# Recognizing a helical surface on a Bacillota transposase/invertase

A helical surface that mixes aliphatic side chains with lysines and acidic residues poses a chemical problem: a binder must cover the hydrocarbon while accommodating the charges beside it. Here the surface belongs to a transposase/invertase of the TIGR01784 family from Bacillota, possibly a single domain of that protein, and the partner is a 90-residue minibinder with three helices.

Target sequence: MEEIAMSEPAIRKALTAEEIFLKQDKERYLYEMREKALLDHVSAIEGAKEEGIAEGITKGIAEGKAQANNEIALKLLEMKLPLSDIVKATGLTEEEIRKLH

Starting binder: SNEELEKIITDNTNQAKALADVLQRHLENDPDPTDAERRWIKKVIKKYLELRDKIDAQSAKGPPDLILMLRIVLQYIPDVMSALKEHNAQ

This is the structural model for those sequences.
């Protein structure tokens, strides 16, 4: 079944170009340009977060850090570090680490 | 406030040191880390040493730029996570 059911004429034109792209590198360039635009957008979001720091941003920093600490703790658990070391390294409590796995 | 900024800077610097210390000890005591784990650990320790040097340089100035120091310490976690993503792709 063809994915023409996408509702926009521009998308339909892109699907036709995709068929041609299977023989050429044109769509790879378009994907790479879109990826660069997304990375630029992420960088702008990170910059705005930094600009908000002086305005009482403790909650935003704590939330972002908590997610990263969860991922670091999972990695340290995989490496089989003692729980006490994971607590020290991440600032998470033993109960918080237990909830992760 | 400046007191809150200083606390965030100190807490993040202390956490970065704790992670680096824990990983350094693990690297010294684990007889068989994978090459990928070894590379991640070394990168995290290197990033902490860079963070420490940048913070020390700011603290040596009078007066220190607290916003710059905050940006420096907040960049550490993204750097660690970027290195972890690179490690997981190996």
């Amino acid at each position: 079944m063809e994915e023409i059911a996408m509702s926009e004429p521009a998308i339909r034109k892109a699907l036709t170009a995709e068929e041609i792209f299977l023989k050429q590198d044109k769509e790879r360039y378009l994907y790479e340009m879109r990826e660069k635009a997304l990375l630029d957008h992420v960088s702008a979001i990170e910059g705005a977060k930094e600009e908000g720091i002086a305005e009482g941003i403790t909650k935003g920093i704590a939330e972002g850090k908590a997610q990263a600490n969860n991922e670091i703790a999972l990695k340290l658990l995989e490496m089989k570090l003692p729980l006490s070391d994971i607590v020290k390294a991440t600032g998470l409590t033993e109960e918080e680490i237990r909830k992760l796995h | 406030s400046n007191e809150e900024l200083e606390k965030i800077i100190t807490d993040n610097t202390n956490q970065a040191k704790a992670l680096a210390d824990v990983l350094q000890r693990h690297l010294e005591n684990d007889p068989d880390p994978t090459d990928a784990e070894r590379r991640w650990i070394k990168k995290v320790i290197k990033k902490y040493l860079e963070l420490r040097d940048k913070i020390d340089a700011q603290s040596a100035k009078g007066p220190p730029d607290l916003i710059l120091m905050l940006r420096i310490v907040l960049q550490y976690i993204p750097d660690v996570m970027s290195a972890l993503k690179e490690h997981n792709a190996q």

All structures and binding effects here come from computation, not experiment. Each variant makes one change to the baseline, the best design so far.

## Helices 1 and 2 and the binder's N-terminus

L23K replaces a helix 1 leucine that grazes target L76 and M79. The change is predicted to weaken binding greatly and is discarded. The variant cannot be placed on the target with confidence, so its contacts are unknown. A charge is probably costly beside these nonpolar residues.

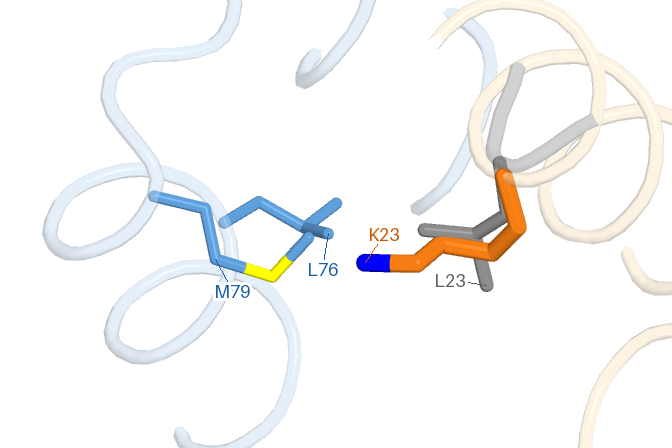
L23K laid onto the baseline pose near target L76 and M79, with the old side chain gray, the new one orange and target residues blue. Throughout, dashed lines are the polar contacts of just the one model drawn; a bond that most other predictions lack is treated as absent in the text.

R25Y exchanges a helix 1 arginine, which forms a salt bridge with target D85, for tyrosine. The predicted effect is neutral, and the baseline stands. The tyrosine finds no lasting partner, but the pose shifts: binder Q15 hydrogen-bonds to the target T90 backbone, while binder I77 and L84 meet target K65 and E71, respectively. These gains may offset the loss, or the bridge may contribute little.

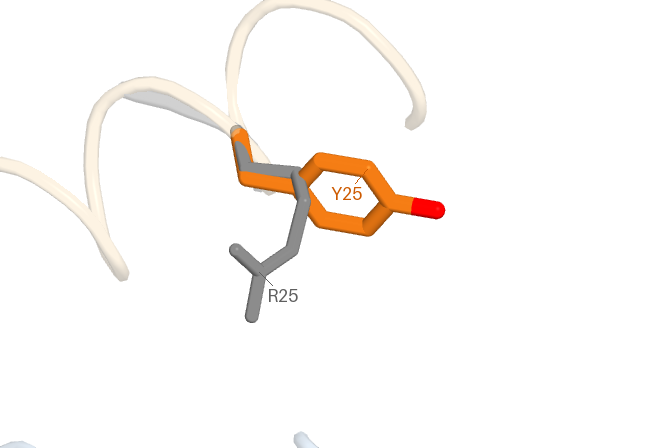
R25Y, with the old binder laid onto the new pose.

On helix 2, I41M alters a residue resting against target M79. The variant scores about level with the baseline and is not kept. Methionine retains that contact in a shifted pose, where binder I77 reaches target K65 and binder H26 leaves target M79. Either nonpolar side chain seems adequate.

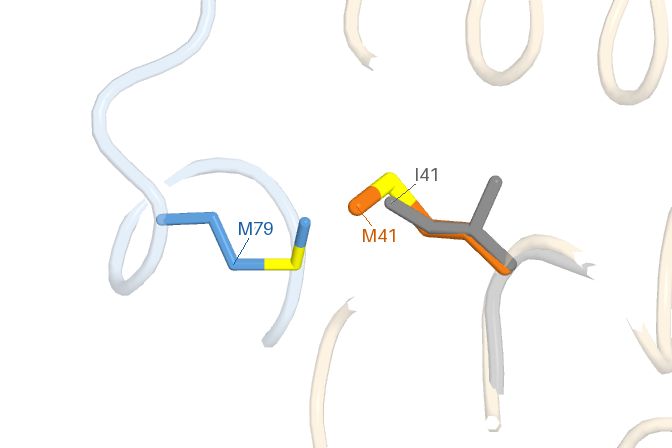
I41M and target M79, with the old binder laid onto the new pose.

L5D puts an acid near the start of helix 1, where leucine has no persistent target contact. The variant is a far better predicted binder and becomes the baseline. Aspartate has no persistent contact either, but the pose shifts, bringing binder I77 against target K65 and binder L84 against target E71. Both contacts also arise with the neutral R25Y, so they do not explain the gain by themselves. A negative charge may suit the helix's N-terminal end, though this is conjecture.

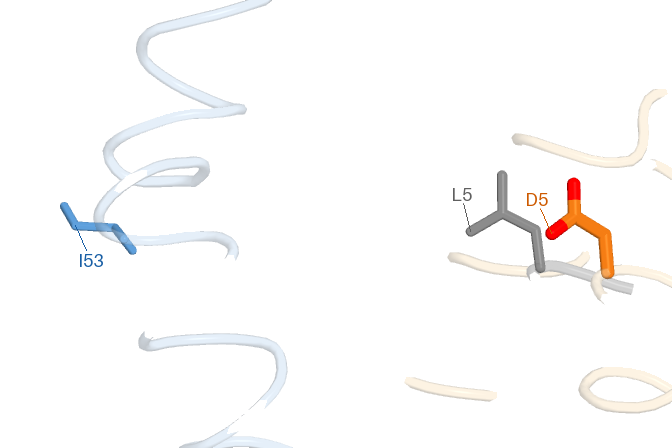
L5D, shown with target I53.

## Around target residues 69 to 90

E37M replaces a helix 2 glutamate that lies against target M79. Predicted binding hardly moves, so glutamate stays. Methionine touches both target K75 and M79, but in the shifted pose binder I41 loses target M79 and binder V22 loses target A89. Packing appears to be redistributed more than increased.

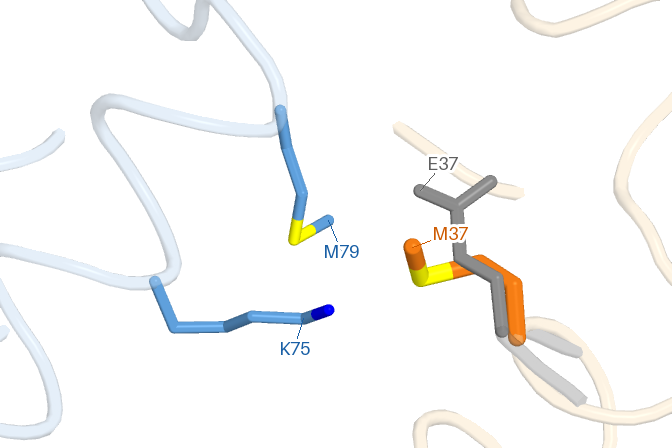
E37M with target K75 and M79, the old binder laid onto the new pose.

R25V substitutes a small, branched side chain for the arginine paired with target D85. The change is predicted to be neutral and is not adopted. Valine makes no stable target contact, which suggests that the salt bridge is dispensable. Ion pairs often yield little where water competes for both partners.

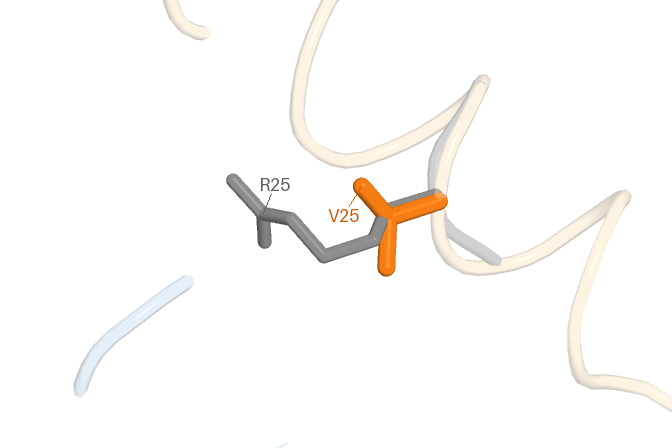
R25V, with the old binder laid onto the new pose.

Q15F replaces a helix 1 glutamine that hydrogen-bonds to target N69 and the target A89 backbone. The variant scores below the baseline and is dropped. The ring only brushes target N69, I72, A89 and T90. As the pose shifts, binder L19 loses target A89 and binder V80 loses target I72. Loose aromatic contact probably cannot repay the lost hydrogen bonds.

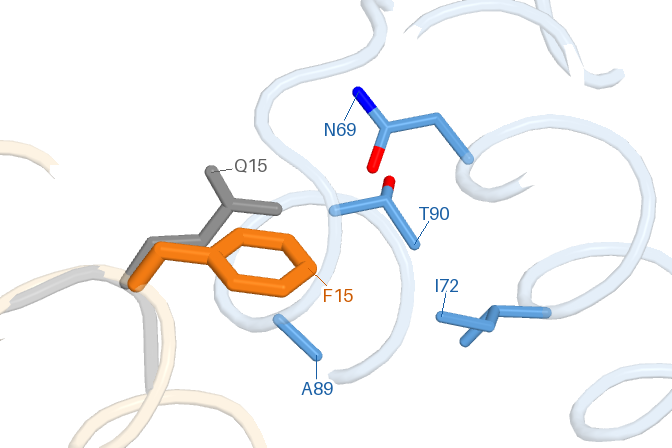
Q15F with target N69, I72, A89 and T90, the old binder laid onto the new pose.

H26Y enlarges a helix 1 ring that sits against target M79 and L81. Predicted binding is essentially unchanged, and histidine remains. Tyrosine keeps both contacts, so either ring seems to cover this patch. Elsewhere, binder E37 gains a salt bridge to target K75, while binder W40 loses target M79.

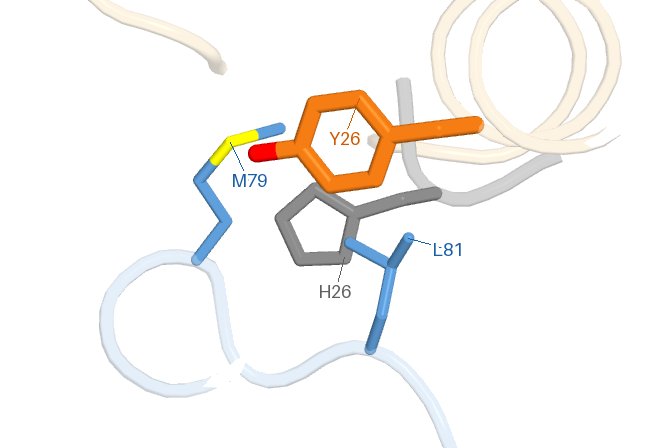
H26Y beside target M79 and L81.

A18Q lengthens a helix 1 residue in glancing contact with target K88 and A89. It scores on a par with the baseline and is set aside. Glutamine touches the same pair just as lightly, apparently finding no use for its extra reach.

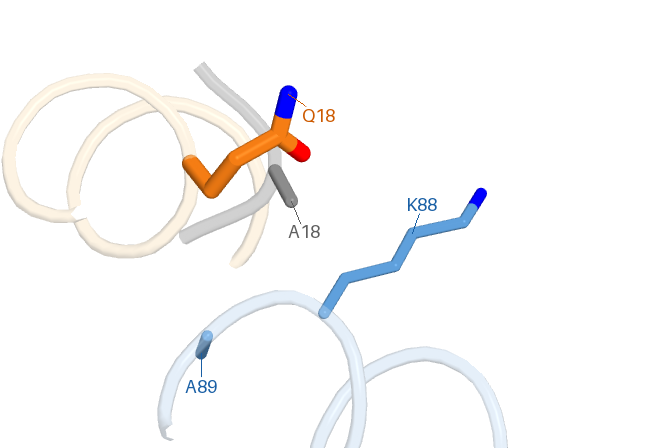
A18Q beside target K88 and A89.

## Helices 3 and 1 along the target

Near the end of helix 3, H87L replaces a histidine that both hydrogen-bonds to target K75 and lies against it. The change is predicted to strengthen binding greatly and joins L5D in the baseline. Leucine keeps only the packing, and plausibly suits the hydrocarbon stem of lysine. Distant adjustments may also contribute: binder I8 gains target T58 and I61, and binder I67 gains target E50. Some contacts disappear, including the hydrogen bond from binder N12 to target K65.

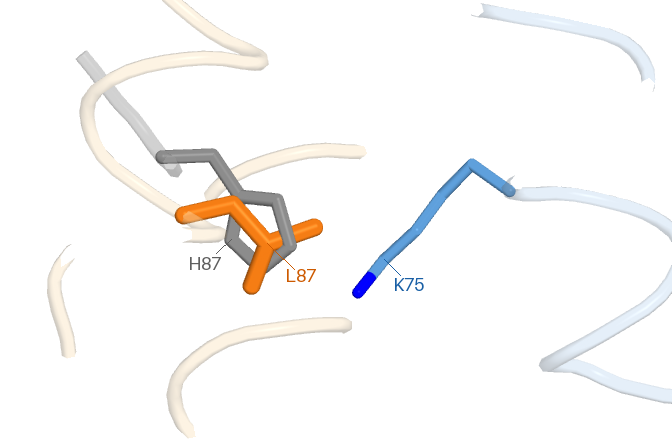
H87L beside target K75.

R25H changes the helix 1 arginine, which here pairs with target D85 but also lies near the like charge of target K88. The predicted effect is neutral, and arginine is retained. Histidine holds no steady contact. Attraction and repulsion may roughly cancel for arginine, which would also fit the tyrosine and valine results.

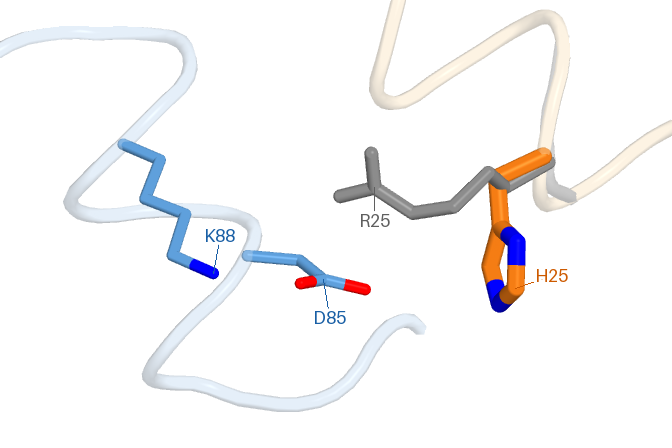
R25H with target D85 and K88.

N12W introduces a bulky ring on helix 1, where asparagine now only skims target I61 and K65. The variant is a poorer predicted binder and is not kept. Tryptophan presses against both residues, but binder I77 loses target K65 and binder I67 loses target I53. The ring may gain its contacts at the expense of helix 3.

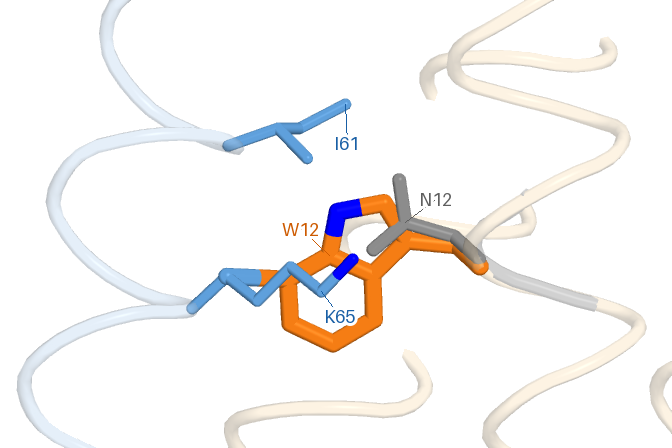
N12W with target I61 and K65, the old binder laid onto the new pose.

L87V shortens the leucine lying against target K75. This is predicted to diminish binding, so leucine stays. Valine has no lasting target contact, and the shifted pose, despite some gains, separates binder I8, I67 and L70 from target I61, I53 and A54, respectively. Nonpolar character alone seems insufficient. Leucine's reach, and perhaps its greater helix propensity, probably matter too.

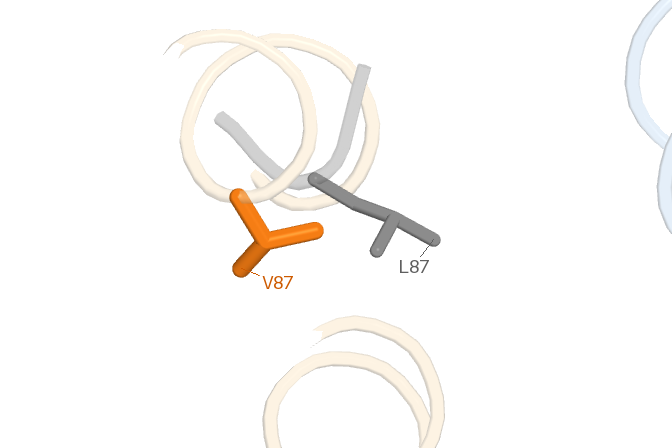
L87V, with the old binder laid onto the new pose.

L19R places a charge on helix 1, where leucine contacts target I72 and A89. The variant scores about the same as the baseline, which is kept. Arginine preserves both contacts and hydrogen-bonds to target N69 and the A89 backbone. Meanwhile, binder Q15 trades its bonds to target K65 and N69 for the backbone of target K88 and G91. Arginine's stem apparently stands in for leucine while its tip rearranges the polar network.

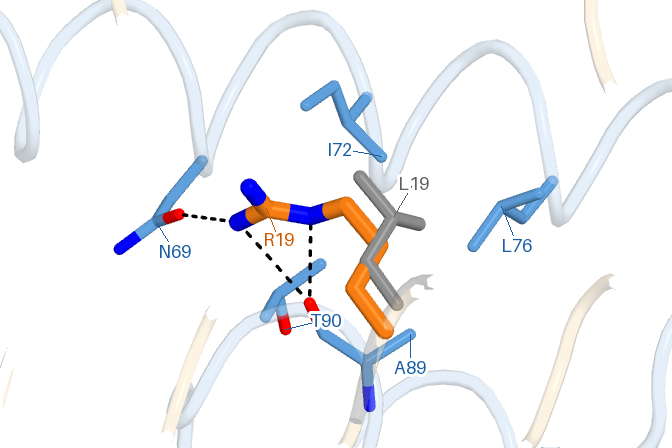
L19R with target N69, I72, L76, A89 and T90.

M81V trims a helix 3 methionine that spans target A68, E71 and I72. The change is predicted to be deleterious and is rejected. Valine keeps target A68 and I72 but misses E71. The pose shifts, adding contacts around target K75, M79 and L81 while binder I8 and I67 lose some of theirs. Methionine's length probably helps seat the helix.

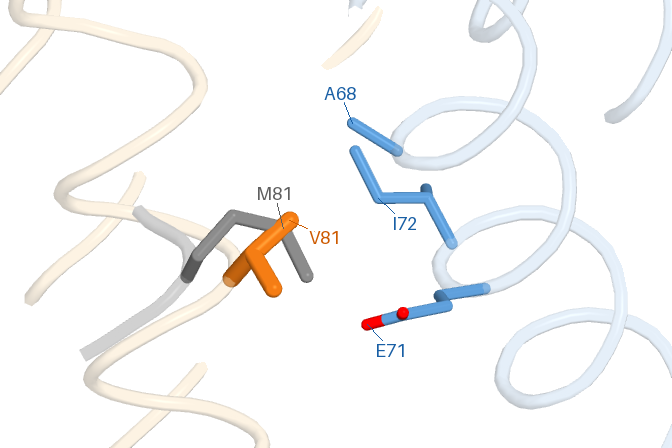
M81V with target A68, E71 and I72, the old binder laid onto the new pose.

I67N puts an amide early in helix 3, where isoleucine rests on target E50 and I53. The variant scores below the baseline and is not carried forward. In a shifted pose, asparagine merely grazes target L39 and V42, and binder L70 loses target A54 and I57. Nonpolar packing likely holds this end of the helix in place.

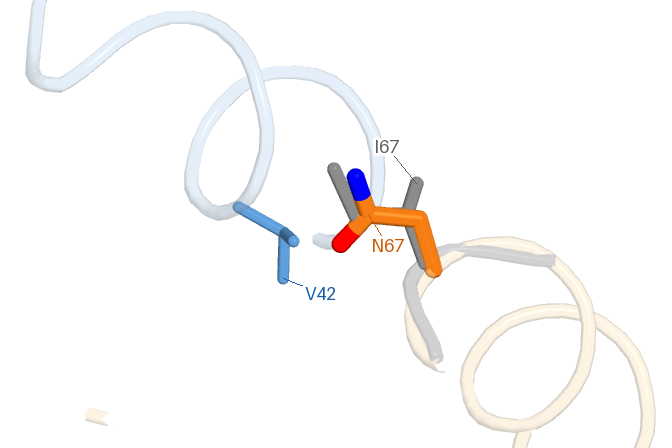
I67N and target V42, with the old binder laid onto the new pose.

## The interface as a whole

The best design carries L5D and H87L. It is a far better predicted binder than the start, and its interface is modelled with confidence.

Final binder: SNEEDEKIITDNTNQAKALADVLQRHLENDPDPTDAERRWIKKVIKKYLELRDKIDAQSAKGPPDLILMLRIVLQYIPDVMSALKELNAQ

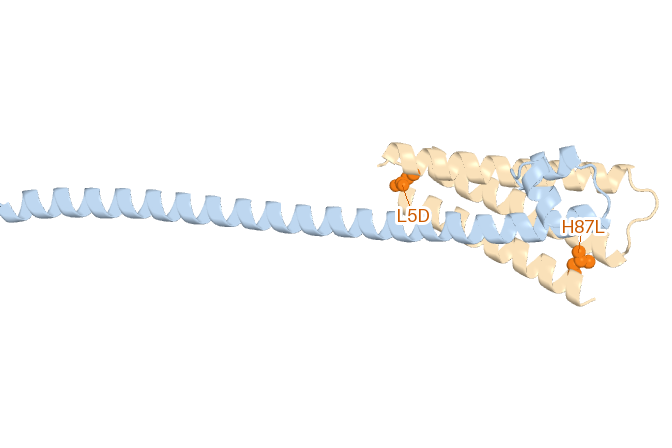
The final complex, with the target pale blue, the binder pale orange and the side chains changed by L5D and H87L as orange spheres.

The predictions favor a long nonpolar face on helix 3. Binder I67, L70, V73, L74, I77, M81, L84 and L87 follow the target from E50 to K75. Among the side chains tried, this face prefers isoleucine at 67, the long methionine at 81 and leucine at 87. Binder I8, L19, V22, H26, W40 and I41 add packing from the other helices, and Q15 supplies hydrogen bonds to target K65, N69 and the T90 backbone. Aspartate is strongly favored over leucine at binder position 5, for reasons the contacts leave open.

Binder positions 18, 19, 25, 26, 37 and 41 tolerate the changes tried without predicted gain, even when a salt bridge is lost. The predictions disfavor lysine at 23, tryptophan at 12, phenylalanine at 15, a polar amide at 67 and the shorter valine at 81 or 87.